# Reading a nanobody interface on a stress-response A/B barrel protein

The surface this nanobody covers is mostly helical, with acidic, basic and nonpolar side chains lying beside a loop and parts of the strands. It belongs to a stress-response A/B barrel domain-containing protein from Ustilaginomycotina. All structures and binding outcomes here are predictions from a modelled interface, not measurements.

Target sequence: MTITHIVSFRYANSVSEAERNKYFDELLALKHTCLRDGKPYIRALVGGCANTSPEGAGKGFDHTFVVTFASADDVKHYLETDDVHMEFASRVKPLLADAFIYDFETVEA

Starting nanobody: QLQLVESGGGLVQAGGSMRLSCAASRNIEYYELGWHRQAPGKQRELVAKIIGTVINYADSVKGRFTISRDNTKNTVYLQMNSLKVEDTAVYYCAAIFGLSEDAYWGQGTQVTVSS

Backbone model:
Amino acid sequence: MTITHIVSFRYANSVSEAERNKYFDELLALKHTCLRDGKPYIRALVGGCANTSPEGAGKGFDHTFVVTFASADDVKHYLETDDVHMEFASRVKPLLADAFIYDFETVEA
Amino acid sequence: QLQLVESGGGLVQAGGSMRLSCAASRNIEYYELGWHRQAPGKQRELVAKIIGTVINYADSVKGRFTISRDNTKNTVYLQMNSLKVEDTAVYYCAAIFGLSEDAYWGQGTQVTVSS
């Protein structure tokens, strides 16, 4: 069952725009650098640097990413075992003032 | 499933030193690692945590306790110096992956500081 993983970051005020952009690019690169048994396993990864909604309502988050996995087992690997993702997360986590995470089994109309 | 096993606790006189160890069943290099403690009748409280190069201590232990890790042994340590009777508690190792709100916990090791 395909899983959609949504994550949004709000950076601490002390984190520069250049540093924020660096981590944005690094997270996008995870689509290609995260491996399971030597092979890429992330099906899709998109991100945005700014809320373009006419309604606003972004809750102050700076970056949002939508990641697609083929299974919940791949999500578990990404979060708990994948050294590439985990190393990235360990550098970003101290820089965040807030984060939003929401996962769901994908359903199409 | 990540497993954590604490060791090194026991009885020590006030003013003494003790080092706790927490052995992990796999690589913990990129986990947020921490020590918590629970005194009788009290809630579990954070003592120290480390993620990447960022370290935080509870005010009550600053300058006396040091958290460290050895990634080649999958082990996190708590060096406790200048121990006080109020440091008496069961000490627990914790590990958090990513932004998880839940932690893996060890079974705990008793530290008793006598006057």

Numbering runs sequentially along each chain, without an antibody scheme. The binder engages the target through three loops, CDR1, CDR2 and CDR3. Each candidate carries mutations in the binder and is compared with the reference, the best design so far, which it replaces only by coming out ahead.

## 1. Binder position 30

Mutating tyrosine 30 to lysine greatly reduces predicted binding. In the reference, this CDR1 ring lies against the target's helical Asp83, Met86 and Glu87. Lysine might seem suited to two acidic neighbours, yet the candidate has no reliable placement on the target. The ring's broad surface may matter more than an opposite charge.

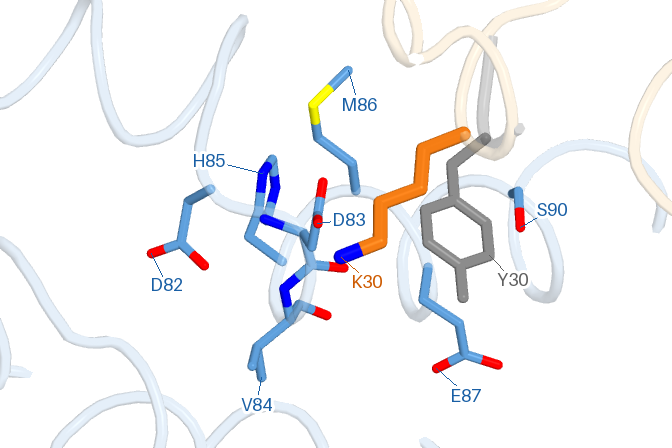
Tyrosine 30 (gray) to lysine (orange), overlaid on the reference pose, with target residues including Asp83, Met86 and Glu87 in blue. The close-ups each come from a single predicted structure, whose polar contacts are dashed; the discussion ignores those that don't recur across predictions.

## 2. Binder position 31

Changing tyrosine 31 to glutamate gives a poorer predicted binder. The CDR1 tyrosine hydrogen-bonds to the backbone of target Glu80 and rests on target Met86. With glutamate, the binding pose becomes uncertain. Plausibly, the mutation gives up packing while bringing a negative charge toward an acidic patch.

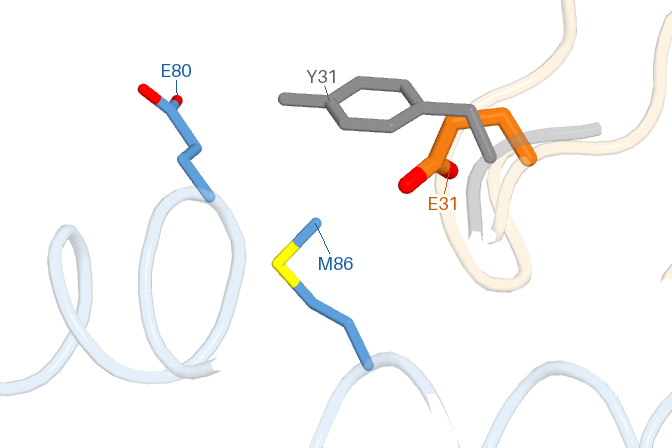
Tyrosine 31 to glutamate, beside target Glu80 and Met86.

## 3. Binder positions 54, 97 and 98

This candidate combines valine 54 to threonine, phenylalanine 97 to arginine and glycine 98 to lysine, and scores far below the reference. Beforehand, Val54 in CDR2 touches target Pro94. In CDR3, Phe97 covers target Leu79 and Glu80, and the Gly98 backbone hydrogen-bonds to target Lys93. No dependable pose emerges for the candidate, and the loss cannot be assigned to any one mutation.

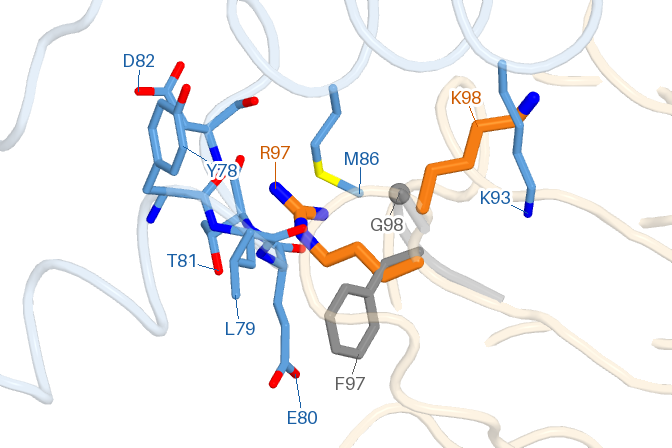
Phenylalanine 97 to arginine and glycine 98 to lysine, overlaid on the reference pose near target Leu79, Glu80 and Lys93.

## 4. Binder position 30

The predicted effect of tyrosine 30 to arginine is strongly negative. The ring that covers target Asp83, Met86 and Glu87 is removed, and the complex cannot be modelled with confidence. As with lysine, a flexible, positive side chain appears to be a poor substitute.

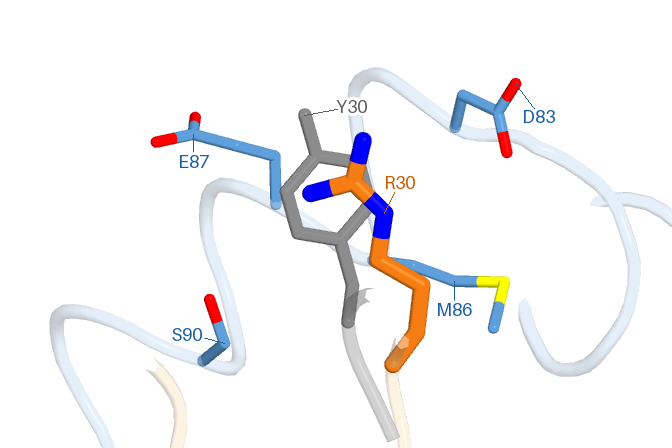
Tyrosine 30 to arginine, with target Asp83, Met86, Glu87 and Ser90.

## 5. Binder position 30

Mutating tyrosine 30 to phenylalanine leaves predicted binding essentially unchanged. Phenylalanine meets the same target residues, Asp83, Met86 and Glu87. Since the side chains differ only by a hydroxyl, the ring probably does the work. The reference keeps its tyrosine.

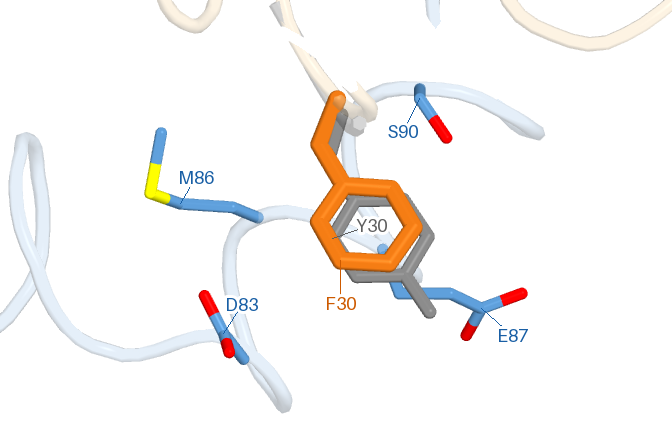
Tyrosine 30 to phenylalanine, with target Asp83, Met86, Glu87 and Ser90.

## 6. Binder position 30

With tyrosine 30 changed to valine, the candidate comes out far behind in the prediction. Its placement is too uncertain to describe new contacts. Valine is nonpolar but short and branched, so it probably cannot span target Asp83, Met86 and Glu87 as a ring does.

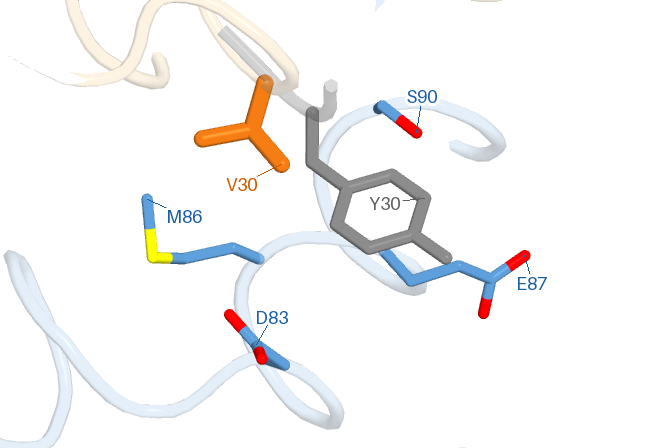
Tyrosine 30 to valine, with target Asp83, Met86, Glu87 and Ser90.

## 7. Binder position 97

Changing phenylalanine 97 to arginine, alone this time, greatly improves predicted binding. Phenylalanine lies against target Leu79 and Glu80, whereas arginine hydrogen-bonds to the Leu79 backbone and runs along target Glu80 and Met86. Its long stem and hydrogen-donating tip may allow packing and polar bonding together. This candidate becomes the reference, and shows that a favorable mutation can hide within an unfavorable combination such as candidate 3.

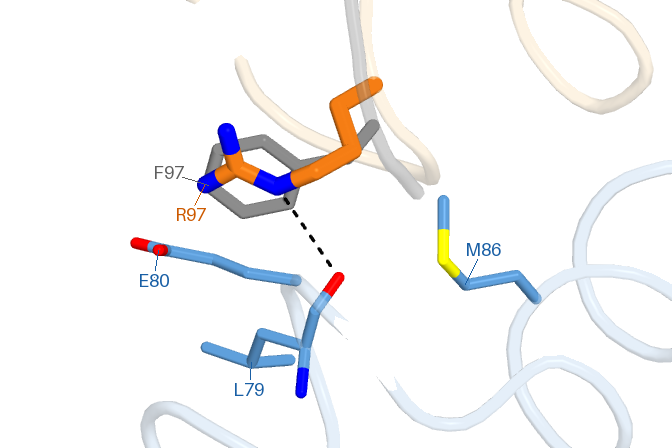
Phenylalanine 97 to arginine, near target Leu79, Glu80 and Met86.

## 8. Binder position 51

Mutating isoleucine 51 to tryptophan yields a much poorer predicted binder. The CDR2 isoleucine nestles against target Ser90, Lys93 and Pro94, while the tryptophan candidate finds no convincing pose. The double ring may be too bulky for this spot on the helix.

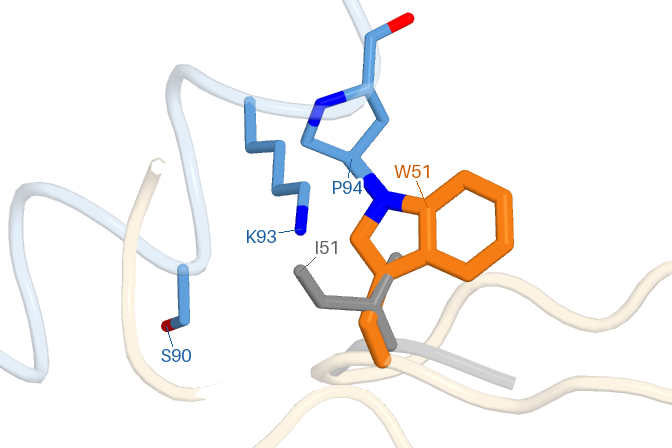
Isoleucine 51 to tryptophan, beside target Ser90, Lys93 and Pro94.

## 9. Binder position 97

The candidate with arginine 97 changed to alanine scores below the reference. Alanine only grazes target Leu79 and Glu80, losing the backbone hydrogen bond and the contact with target Met86. Meanwhile, binder Arg26 and Tyr104 regain a salt bridge and a hydrogen bond, respectively, that they make with target Glu80 in the starting design. These may cushion the loss.

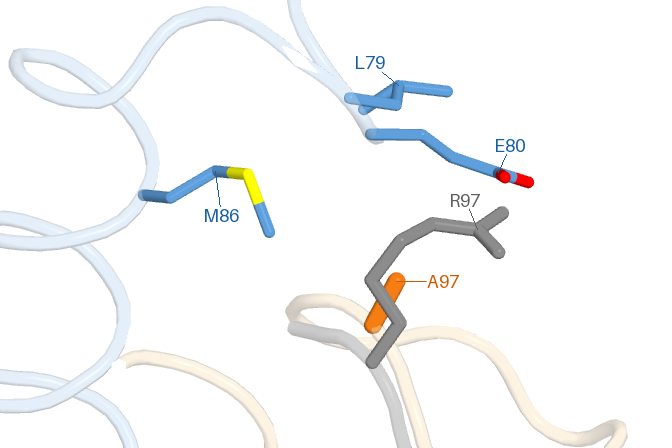
Arginine 97 to alanine, near target Leu79, Glu80 and Met86.

## 10. Binder positions 96, 97 and 98

Together, isoleucine 96 to aspartate, arginine 97 to tryptophan and glycine 98 to lysine sharply reduce predicted binding. In the reference CDR3, Ile96 brushes target Lys93, Arg97 bonds to the backbone of target Leu79, and the Gly98 backbone bonds to target Lys93. The new complex is not reliably placed. Like candidate 3, it replaces a flexible glycine with a positive side chain near the target lysine, a possible cause that neither candidate isolates.

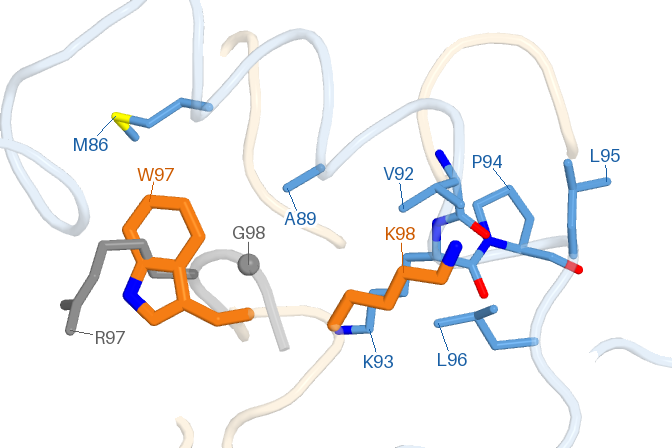
Arginine 97 to tryptophan and glycine 98 to lysine, overlaid on the reference pose near target Met86, Ala89 and Lys93.

## 11. Binder position 32

Changing glutamate 32 to glutamine has a strongly negative predicted effect. The CDR1 glutamate forms a salt bridge with target Lys93, which glutamine hardly contacts. Binder Ile51 also loses target Ser90, although binder Arg97 and Leu99 gain packing against target Leu79 and Phe9, respectively. Glutamine is similar in size but neutral, which points to charge as the important property.

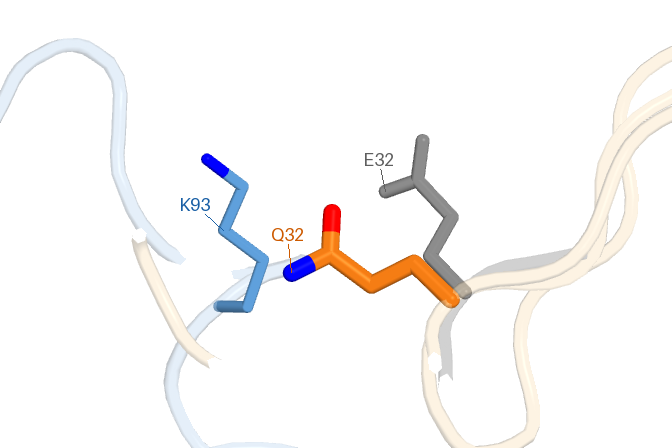
Glutamate 32 to glutamine, beside target Lys93.

## 12. Binder position 97

Mutating arginine 97 to lysine puts the candidate far behind in the prediction. Lysine still lies along target Glu80 and Met86, and binder Leu99 gains contact with target Phe9, but the bond to the backbone of target Leu79 disappears. Positive charge alone seems insufficient. The contacts do not explain why lysine costs more than alanine, which also lacks that bond.

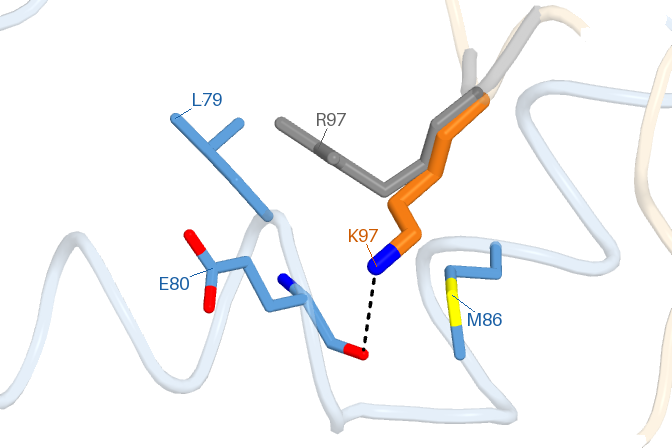
Arginine 97 to lysine, near target Leu79, Glu80 and Met86.

## 13. Binder positions 31, 97 and 99

Combining tyrosine 31 to leucine, arginine 97 to isoleucine and leucine 99 to phenylalanine gives a better predicted binder. In CDR3, Phe99 keeps leucine's contacts with target Lys93, Leu96 and Ile101 and adds Phe9 and Ala99 on the target's strands. Binder Tyr31 only skims target Met86 in the reference, as does its replacement. Binder Ile97 lightly touches target Leu79, Glu80 and Met86 without arginine's hydrogen bond, while binder Arg26 gains one to the Glu80 backbone.

Fuller coverage of the nonpolar patch is a plausible explanation, but no mutation is tested alone. All three pass into the new reference.

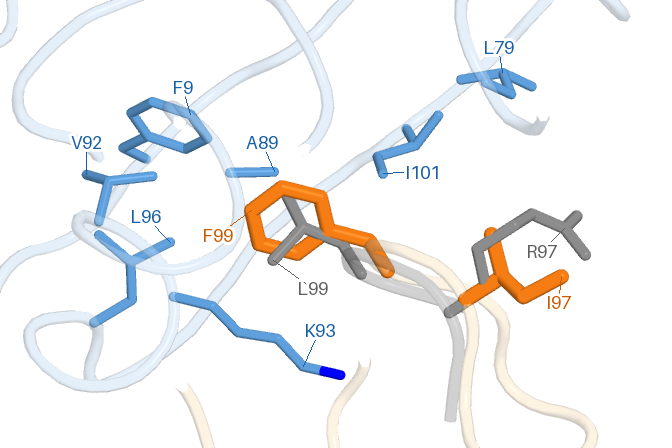
Leucine 99 to phenylalanine and arginine 97 to isoleucine, with target Phe9, Leu79, Lys93, Leu96 and Ile101.

## 14. Binder positions 26, 96 and 99

With arginine 26 to leucine, isoleucine 96 to tyrosine and phenylalanine 99 to tyrosine, the candidate scores far below the reference. In CDR1, Leu26 touches target Glu80 but loses the bond to its backbone. Binder Tyr96, like isoleucine, scarcely reaches target Lys93. Binder Tyr99 shifts to target Val7, Phe9, Ala89 and Val92 and hydrogen-bonds to target His85.

The bond from binder Gly98 to target Lys93 also goes, and added packing by binder Leu31, Glu32 and Ile97 does not compensate. The Tyr99 hydroxyl may redirect CDR3, though the mutations' effects cannot be separated.

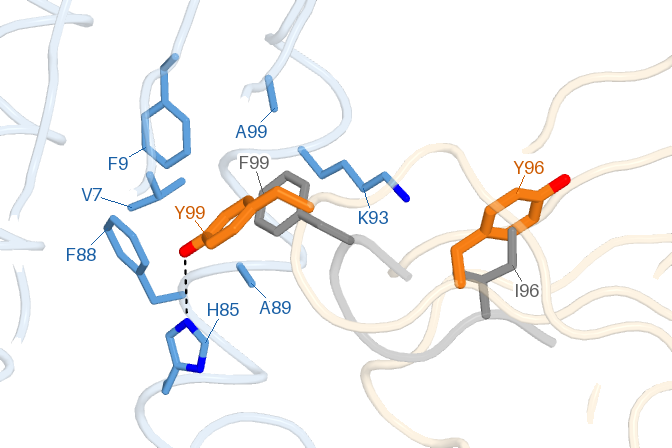
Phenylalanine 99 to tyrosine and isoleucine 96 to tyrosine, with target Val7, Phe9, His85, Ala89 and Lys93.

## 15. Binder position 52

The predicted effect of glycine 52 to serine is positive. Glycine makes no lasting contact from this CDR2 position, whereas serine rests against target Ser90. A small side chain apparently fills unused space beside the helix. The mutation is carried forward in the new reference.

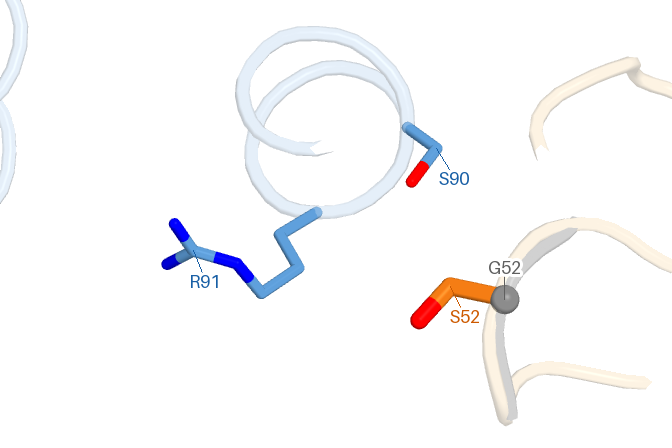
Glycine 52 to serine, beside target Ser90 and Arg91.

## 16. Binder position 99

Changing phenylalanine 99 to aspartate makes a far poorer predicted binder. The ring sits among target Phe9, Lys93, Leu96, Ala99 and Ile101, and with aspartate no trustworthy pose is found. Burying a small charged group in these largely nonpolar surroundings would probably cost both packing and hydration.

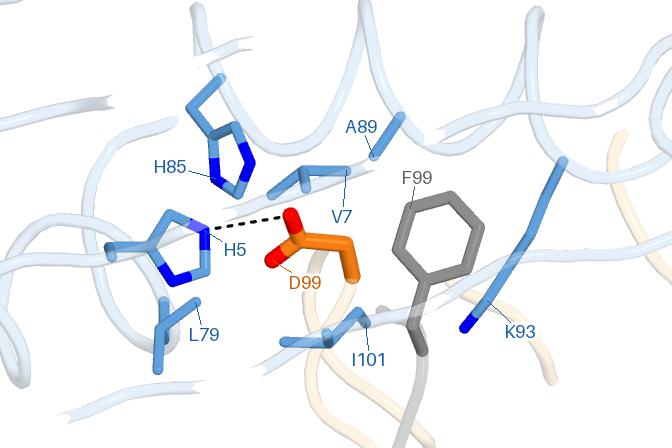
Phenylalanine 99 to aspartate, with target residues including Val7, His85, Ala89, Lys93 and Ile101.

## 17. Binder position 32

When glutamate 32 is mutated to lysine, predicted binding is greatly reduced. The salt bridge with target Lys93 gives way to two positive charges close together, which probably repel. Read alongside the glutamine candidate, this argues for keeping a negative charge here.

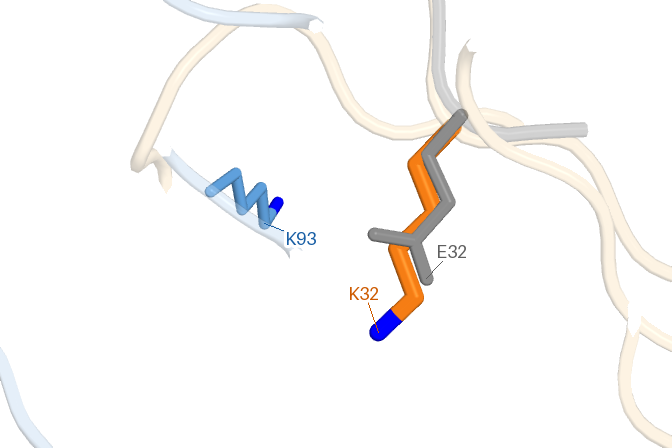
Glutamate 32 to lysine, beside target Lys93.

## 18. Binder position 30

Mutating tyrosine 30 to aspartate leaves the candidate behind in the prediction. Aspartate retains contact with target Met86 and Glu87 but loses target Asp83, consistent with a preference for a broad ring. The contacts do not explain why an acid among acids suffers a milder setback than lysine, arginine or valine, although those are judged against a different reference.

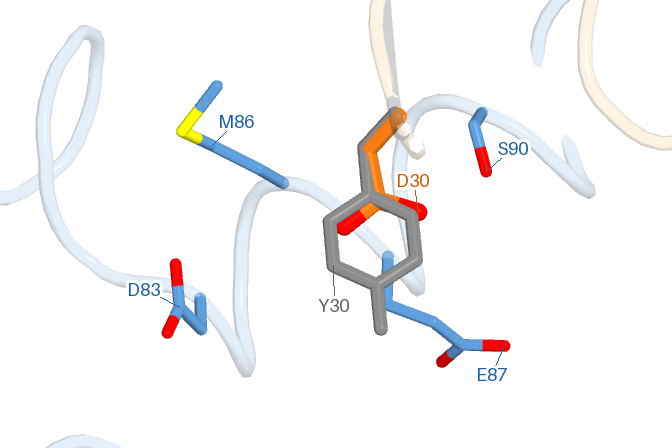
Tyrosine 30 to aspartate, with target Asp83, Met86, Glu87 and Ser90.

## 19. Binder positions 51, 97 and 99

This candidate joins isoleucine 51 to glutamine, isoleucine 97 to arginine and phenylalanine 99 to histidine, and scores far below the reference. Its pose is unresolved. Two nonpolar binder residues become more polar: Ile51, against target Ser90, Lys93 and Pro94, and Phe99, on the patch around target Phe9. That may outweigh any benefit of arginine over the binder's loosely engaged Ile97, but the individual effects are unknown.

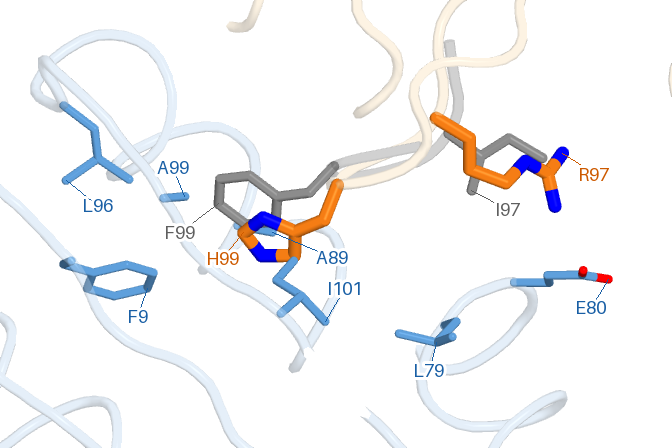
Phenylalanine 99 to histidine and isoleucine 97 to arginine, overlaid on the reference pose near target Phe9, Leu79, Glu80 and Ile101.

## What the predictions favor

Candidate 15 is the best design overall and a far better predicted binder than the start. Its net mutations are tyrosine 31 to leucine, glycine 52 to serine, phenylalanine 97 to isoleucine and leucine 99 to phenylalanine, and its interface is modelled with confidence.

Final nanobody: QLQLVESGGGLVQAGGSMRLSCAASRNIEYLELGWHRQAPGKQRELVAKIISTVINYADSVKGRFTISRDNTKNTVYLQMNSLKVEDTAVYYCAAIIGFSEDAYWGQGTQVTVSS

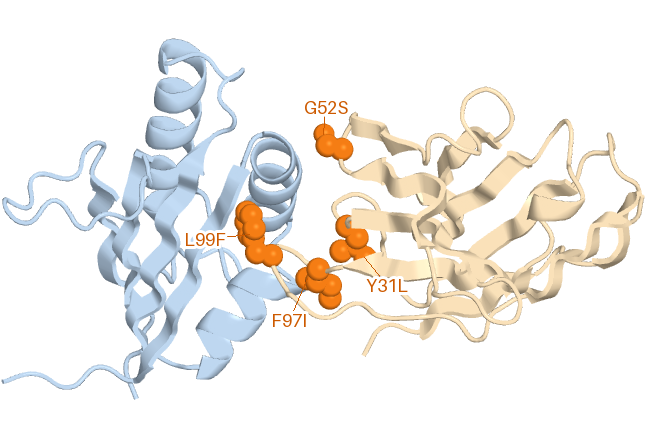
The final complex, with the target pale blue, the binder pale orange and side chains that differ from the start as orange spheres.

The predictions favor aromatic rings at two binder positions: tyrosine or phenylalanine at 30, across target Asp83, Met86 and Glu87, and phenylalanine at 99, against target Phe9, Leu96, Ala99 and Ile101. They also favor surrounding target Lys93, with a salt bridge from binder Glu32 and a backbone hydrogen bond from binder Gly98.

In CDR2, the modest side chains of Ile51, Ser52 and Val54 cover the target helix around Ser90 and Pro94. Binder Arg26 adds a bond to the backbone of target Glu80. Binder position 97 has no single answer: arginine is the best single mutation tried there, yet the final combination accommodates isoleucine.

In the binder, the predictions argue against charged residues or valine at 30, glutamate at 31, a neutralized or reversed charge at 32, tryptophan's bulk at 51 and aspartate at 99. Lysine at 98 and polar rings at 99 also warrant caution, though that evidence comes only from combined mutations.